# Designing an antibody Fv against ribosomal protein eL31

The target was large ribosomal subunit protein eL31 from the TACK group: MSESEAIPERVYVIPLRKAYYVPRKKRANKAVRIIREFVQRHLHVSEVKIGSRLNEYVWSRNCEKPPRKVKVVVRKLDEETAEVDLASE

The starting Fv, numbered sequentially along each chain: VH: QVQLVQSGAEVKKPGSSVKVSCKASGGTISDYSVSWVRQAPGQGLEWMGWIYHLVDATNYAQKFQGRVIITADESSNTAYMELNSLKSEDTAVYYCAKEARERYGGGYRPGAGVFDIWGQGTMVTVSS VL: DIVLTQTPLSLPVSLGDQASISCRSSQSLLSSNGYSVLHWYLQKPGQSPKLLIYKVSNRASGVPDRFSGSGSGTDFTLKISRVEAEDLGVYFCSQEDYKPITTFGAGTKLELK

Predicted starting complex, target first:
């Protein structure tokens, strides 16, 4: 099997409304957990690397008011690792 | 040890709905991806959909899209499958099953669609 | 959706025989890293399915070593080196894609001649 095949990208819209089920100070952390667990479930990976654009988007909008949902691009790097970042428009 | 216990058998008329419950013990239902799988008499296994309540995610097989609703209730530690507009072809045993989670490092990960624990099944009979 | 085709649909055996069950997928299950993910379940009469083999070749807890799984890509095999009475029942292969959607094979009934 050749290693020259491109790593496929997948686009998801991840609902983050359950981040609001925790106290205001912890909402951005909960949002990141939801993203991580979502990617783990869908790509069957154990490790998820959160991209800088996504991290900034979740945190910089107001740590107490993360977005209701986020559109992301996800790439599986190997059998146990994926990276996820904010999707281009 | 996680266990899944389902509600009892039901007899339904065509056009009605059924809601089957799947109560977890020994673990928290929202921490697992839970699937519903049915088996018509003498037939194979047919996957209907899954819920991962922790991340507010569901997915349904195309065949059941629009007729099936899978939910979970954290306070009762129970998942539910509701199938609407029942037909005689919906007569089957309905199973809930949880996806395996494997420990690694200091955390857990989902399995790759591996169903390690199954409920006992719920017979739903649709007859006029 | 990925279709899993099991052969044979019925496999009559005598106790002590070696048995071999095939599962073929309509699309390659091979990942970009050269691994495949396919699972096997056994359903005994009147019981729920029970996990037998996961990720092609890994035996679930409590599964005897007379069961082995192999394969890659589109072709997968479950072997039983010496069939015992407790092994009778219907064997299903399954896989899950990245949507994720799970599909099952139609089943192979292992039964006495």

All structures and binding effects described here were computed, and none was tested by experiment.

## Trial 1

Heavy D56→W in CDR-H2 and heavy G111→W in CDR-H3 gave a predicted loss against the starting design, the first reference. Heavy D56 had formed a salt bridge with target R17 and rested against target K18, while heavy G111 had no steady contact. The variant could not be placed reliably. Losing the charge pair or crowding either loop may have been responsible.

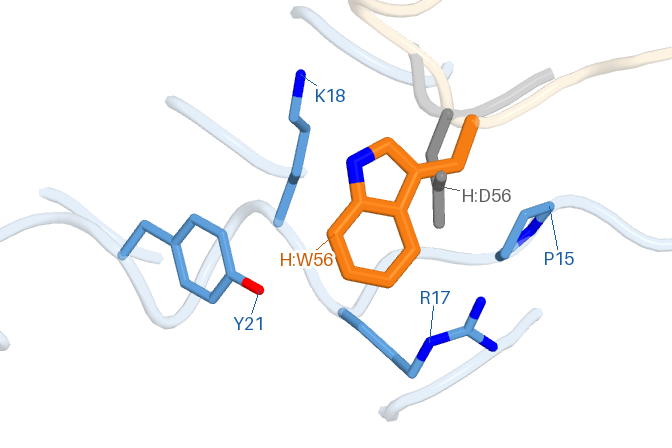
Heavy D56→W near target R17 and K18, with the old side chain gray, the new one orange and target residues blue. Dashes in these pictures mark polar contacts in a single prediction; only those that persist from model to model count as bonds in the text.

## Trial 2

With heavy V55→Y in CDR-H2, computed binding fell sharply. The valine had nestled against I34, E37 and F38 on a target helix, whereas the tyrosine variant had no dependable bound structure. This largely hydrophobic patch probably lacked room for an aromatic ring.

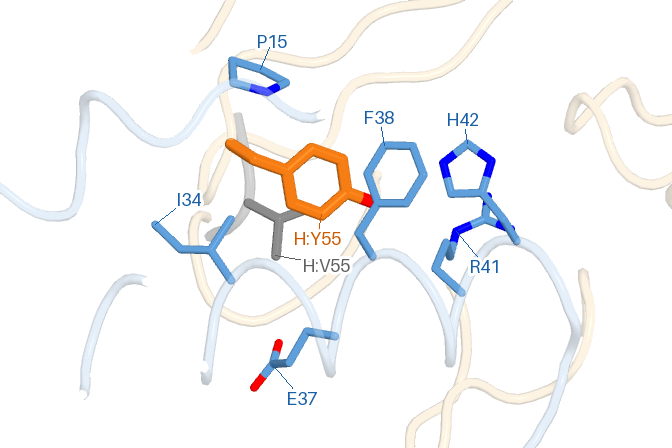
Heavy V55→Y beside target I34, E37 and F38.

## Trial 3

A large predicted loss followed heavy L54→F in CDR-H2 and heavy G113→Q in CDR-H3. The leucine had lain against target R33 and E37, and the glycine had grazed target H44. The modeled arrangement became uncertain, so neither replacement could be singled out.

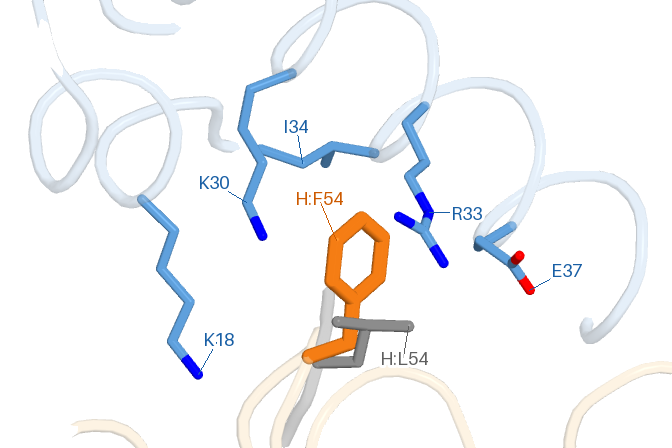
Heavy L54→F near target K30, R33, I34 and E37.

## Trial 4

Heavy D53 entered CDR-H2 through the single replacement H53→D, and computed binding went up. The backbone hydrogen bond to target K18 persisted, while the side-chain hydrogen bond to that lysine became a salt bridge. A carboxylate likely complemented the positive charge better than histidine had. This design became the reference.

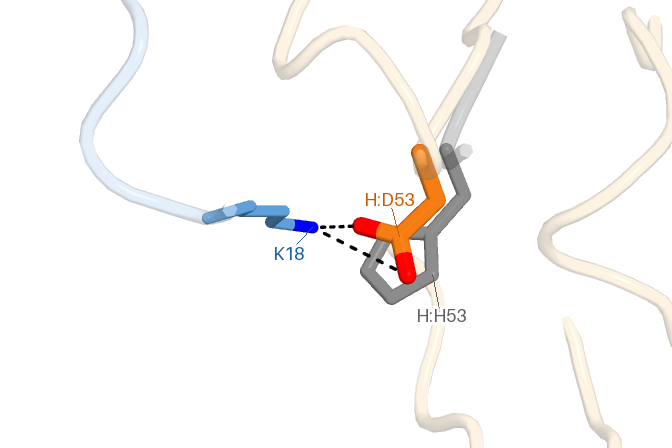
Heavy H53→D beside target K18.

## Trial 5

Heavy Y108→W in CDR-H3 and light N33→D in CDR-L1 left computed binding about level. Either aromatic residue only brushed target Q40. Light 33 exchanged contact with target D78 for a salt bridge to target R10, but the new charge pair brought no evident net benefit. Neither replacement was kept.

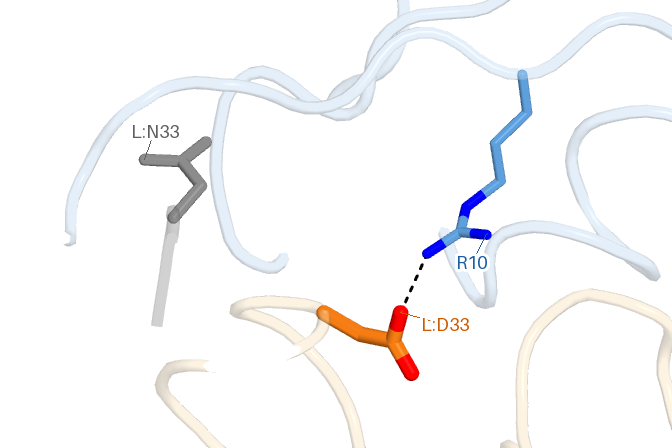
Light N33→D near target R10, with the old binder superimposed on the new pose.

## Trial 6

Together, heavy G105→R in CDR-H3 and light Y98→S in CDR-L3 produced a predicted gain. Heavy 105 had no steady contact before or after. The tyrosine had lain against target R10, L43 and H44, with hydrogen bonds to target Y12 and K76. Serine instead bonded to target R10 through both backbone and side chain, and some packing on target R41 and E79 disappeared. A small polar residue may have suited this spot, although the arginine could also have contributed. Both entered the reference.

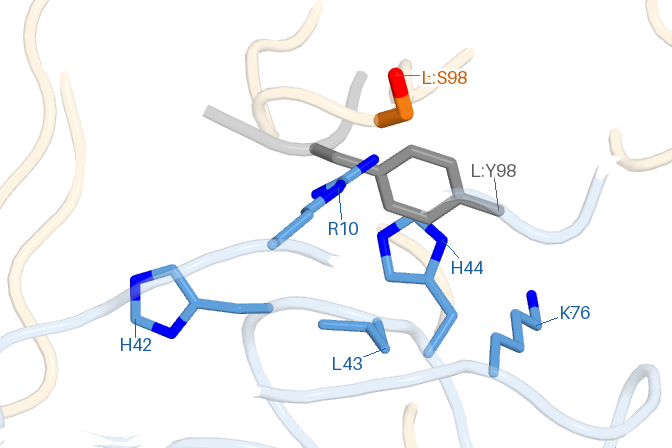
Light Y98→S among target R10, L43, H44 and K76.

## Trial 7

Computed binding dropped steeply with heavy Y104→S and heavy G111→I, both in CDR-H3. The tyrosine had leaned on target S46, which the serine scarcely reached. Heavy 111 still had no steady contact. Lost packing was one possible cause, and another was that branched isoleucine restricted a loop shape that glycine allowed.

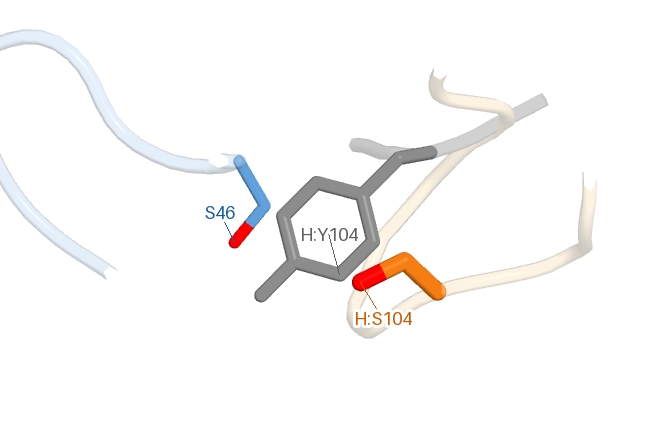
Heavy Y104→S near target S46, with the old binder superimposed on the new pose.

## Trial 8

Light D97→S in CDR-L3 brought a predicted loss. Both residues made only marginal contact with target H44, and heavy P110 even gained packing on target R41. The contacts did not explain this result.

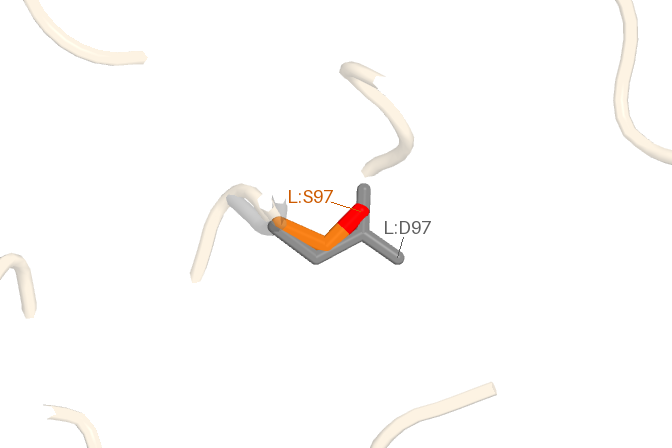
Light D97→S, with no target residue close enough to be drawn.

## Trial 9

Pairing heavy D31→W in CDR-H1 with heavy D56→R in CDR-H2 sent computed binding far down. The aspartates had formed salt bridges with target R33 and R17, respectively, and no trustworthy complex emerged without them. Removing acids and adding a positive charge probably worked against this basic surface.

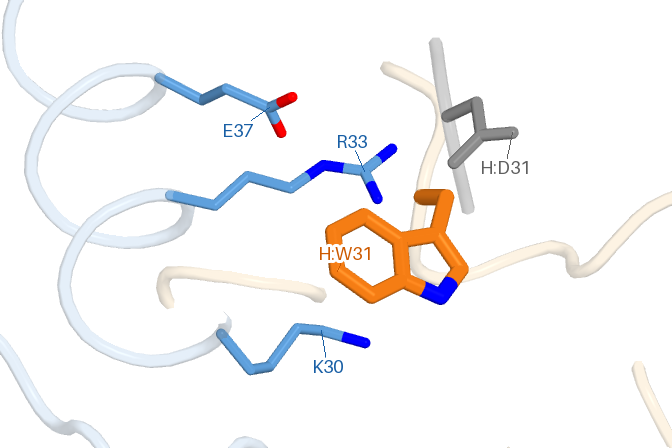
Heavy D31→W near target K30, R33 and E37.

## Trial 10

For heavy D56→G and light S98→F, the prediction was a loss. Glycine gave up the salt bridge to target R17 and hardly reached target P15 and K18. Phenylalanine traded the hydrogen bonds to target R10 for packing on target R10 and L43, plus a backbone bond to target Y12. The added packing apparently did not make up for the lost polar contacts.

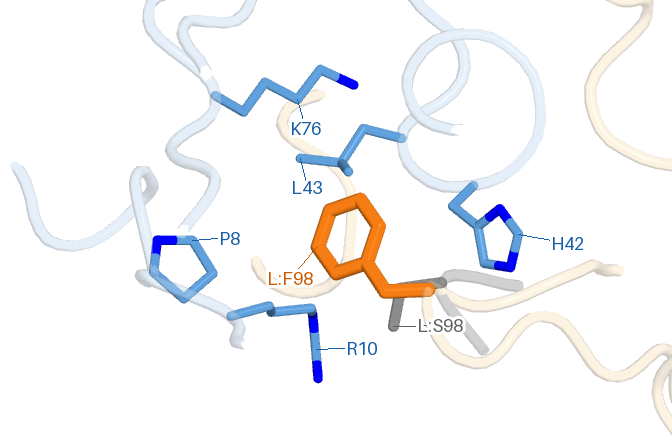
Light S98→F near target R10, L43 and K76.

## Trial 11

Heavy V55→I with light S98→G made little difference to computed binding, and the reference stood. Isoleucine kept the valine's contacts and also reached target R41, although heavy W50 lost its packing on target H42, as did heavy A57 on target F38. Glycine retained the backbone bond to target R10, suggesting that the serine hydroxyl was dispensable.

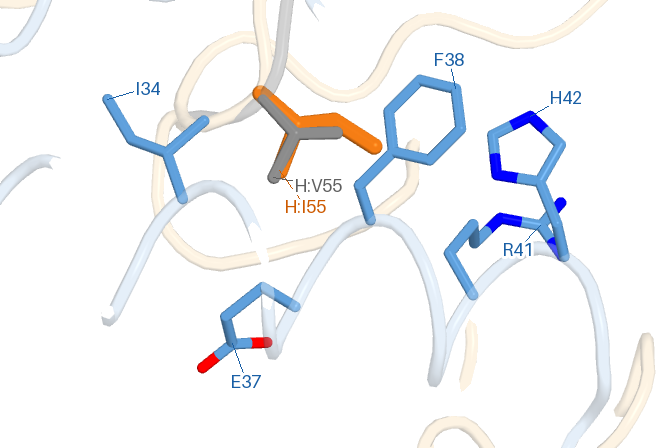
Heavy V55→I against target I34, E37, F38 and R41.

## Trial 12

Heavy W50→D in CDR-H2 and heavy R109→T in CDR-H3 led to a large predicted loss. The tryptophan's packing on target R41 and H42 gave way to a salt bridge with that arginine. Threonine still touched target S46 but lacked the salt bridge to target E80. The binder shifted, bringing heavy R101 near the like-charged target R33. A charge pair was perhaps a poor substitute for the broad indole surface.

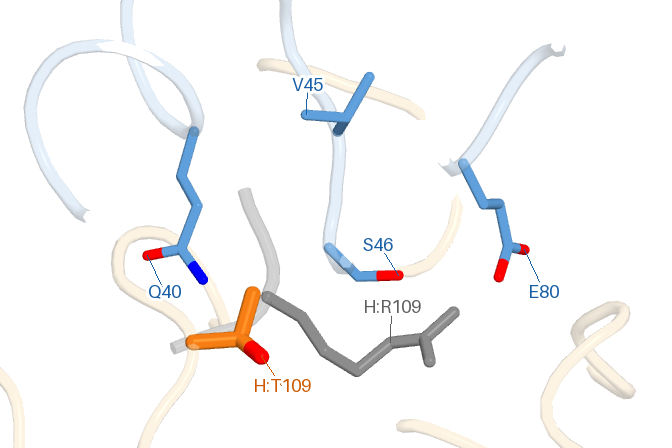
Heavy R109→T near target S46 and E80.

## Trial 13

Computed binding went down after light R59→L in CDR-L2 and light P100→G in CDR-L3. Light 59 had no steady contact in either form. The proline had sat against target H42, and glycine lost that contact while probably loosening the loop, either of which could explain the decline.

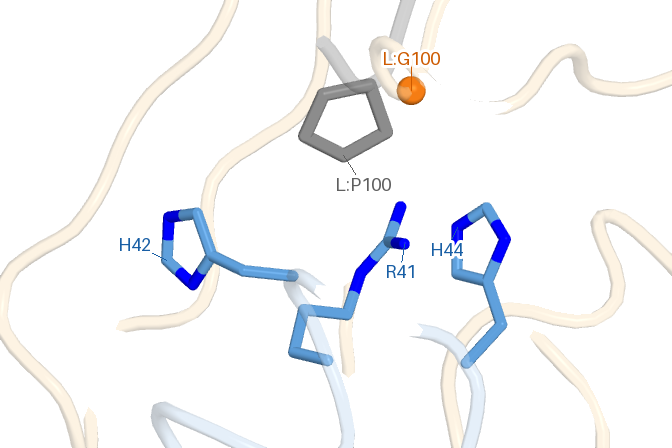
Light P100→G near target R41, H42 and H44.

## Trial 14

Heavy A112→G in CDR-H3 and light P100→N yielded a predicted gain. Heavy 112 stayed in faint contact with target H44. Asparagine preserved the packing on target H42 and added a hydrogen bond to its backbone, which proline could not donate. Heavy Y52 and E99 also gained packing on target E37 and R41, respectively. The new bond was a plausible cause, though it was not isolated. The pair was carried forward.

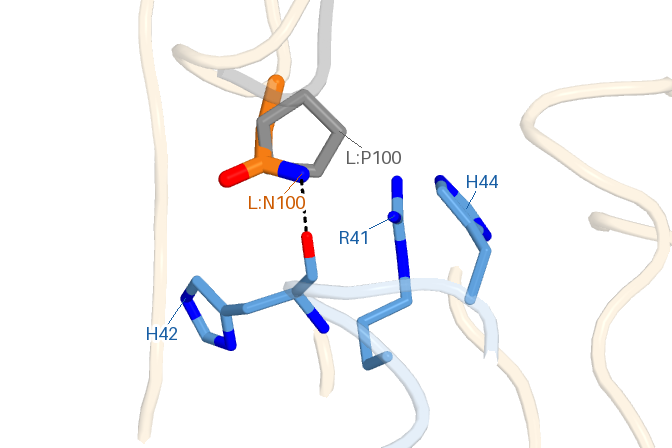
Light P100→N beside target H42.

## Trial 15

When heavy L54→F was combined with heavy Y104→S, computed binding rose. Phenylalanine extended the leucine's contacts along the target helix to K30 and I34. Serine replaced packing on target S46 with hydrogen bonds to target S46 and E80. Nearby, heavy R105 settled against target E80 and heavy R109 bonded to the backbone of target H44, while heavy D31 lost its salt bridge.

This design became the reference. Each replacement had appeared in a predicted loss, in trials 3 and 7, so their earlier partners or the surrounding sequence had probably mattered.

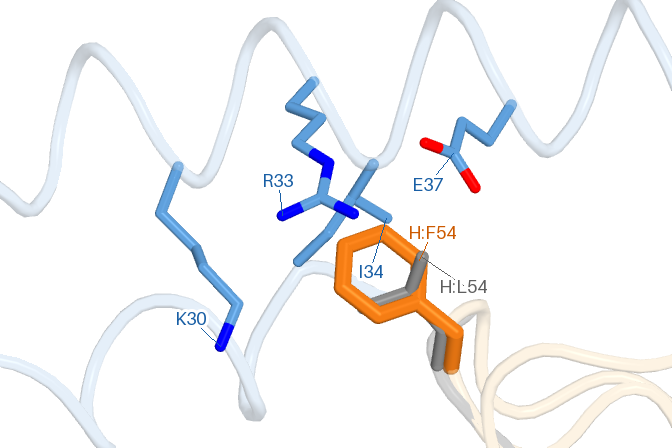
Heavy L54→F along target K30, R33, I34 and E37.

## Trial 16

The reversions heavy F54→L and light N100→P caused a large predicted loss. Leucine no longer reached target K30 or I34, and proline lacked the bond to the target H42 backbone. Heavy S104 and R105 also let go of target E80, although heavy D31 regained its salt bridge. This supported phenylalanine and asparagine as a pair without separating their contributions.

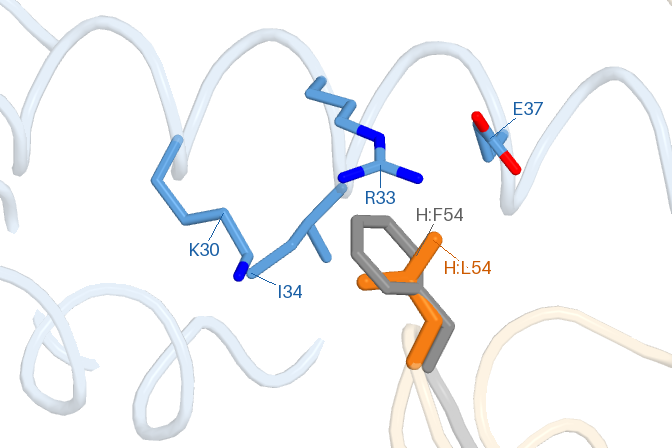
Heavy F54→L near target K30, R33, I34 and E37.

## Trial 17

Heavy D56→Y, together with heavy P110→Y in CDR-H3, lowered computed binding greatly. Tyrosine at heavy 56 lay against target P15, R17 and K18 and hydrogen-bonded to target Y21, but the salt bridge was gone. Heavy 110 kept target Q40 and R41 and lost target H44. The missing charge, the missing proline rigidity or both may have outweighed the new contacts.

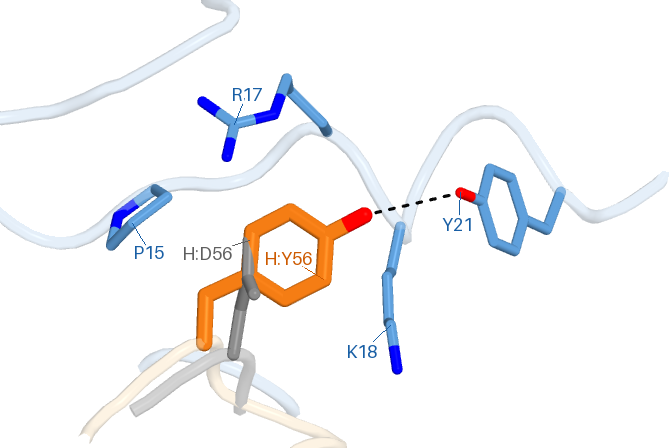
Heavy D56→Y among target P15, R17, K18 and Y21.

## Trial 18

Heavy R109→P left computed binding essentially unchanged and was not adopted. The arginine had bonded to the backbone of target H44 and E79, touched target S46 and formed a salt bridge with target E80. Proline merely skimmed target H44, while heavy G106 gained a backbone bond to target Q40. That bond or a stiffer loop may have compensated. The result also suggested that heavy W50→D had been the costlier replacement in trial 12.

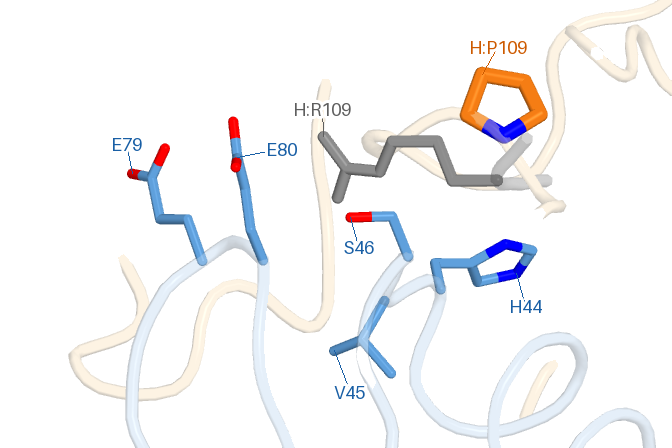
Heavy R109→P near target H44, S46, E79 and E80.

## The final design and the target's preferences

The best design came from trial 15, with a large predicted gain over the start and a confidently modeled interface. It carried heavy H53→D, L54→F, Y104→S, G105→R and A112→G, plus light Y98→S and P100→N.

Its sequence: VH: QVQLVQSGAEVKKPGSSVKVSCKASGGTISDYSVSWVRQAPGQGLEWMGWIYDFVDATNYAQKFQGRVIITADESSNTAYMELNSLKSEDTAVYYCAKEARERSRGGYRPGGGVFDIWGQGTMVTVSS VL: DIVLTQTPLSLPVSLGDQASISCRSSQSLLSSNGYSVLHWYLQKPGQSPKLLIYKVSNRASGVPDRFSGSGSGTDFTLKISRVEAEDLGVYFCSQEDSKNITTFGAGTKLELK

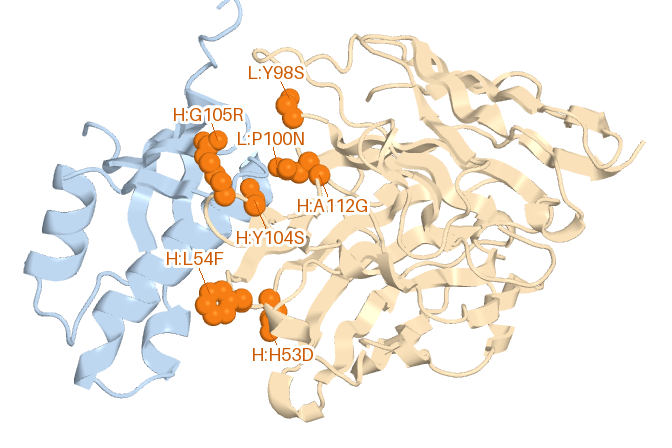
The final complex, with the target pale blue, the binder pale orange and side chains that differ from the start as orange spheres.

The predictions favored acids facing target K18 and R17, at heavy 53 and 56. The heavy 53 aspartate helped on its own, and every variant lacking the heavy 56 aspartate lost ground, though always with a second replacement. Along the target helix, they favored phenylalanine at heavy 54, compact valine or isoleucine at heavy 55, and tryptophan at heavy 50. Target R41 remained a hub, held by heavy S33, W50, Y52, E99 and P110 and light E96.

Elsewhere, the predictions favored small residues able to hydrogen-bond: serine at heavy 104 for target S46 and E80, asparagine at light 100 for the target H42 backbone, and serine or glycine at light 98 for target R10. Heavy 109 tolerated proline despite the arginine's extensive contacts.

The modeled results argued against tyrosine at heavy 55 and serine at light 97. Less directly, they discouraged removing the heavy 56 charge, shrinking heavy W50, placing glycine at light 100, or enlarging heavy G111 and G113.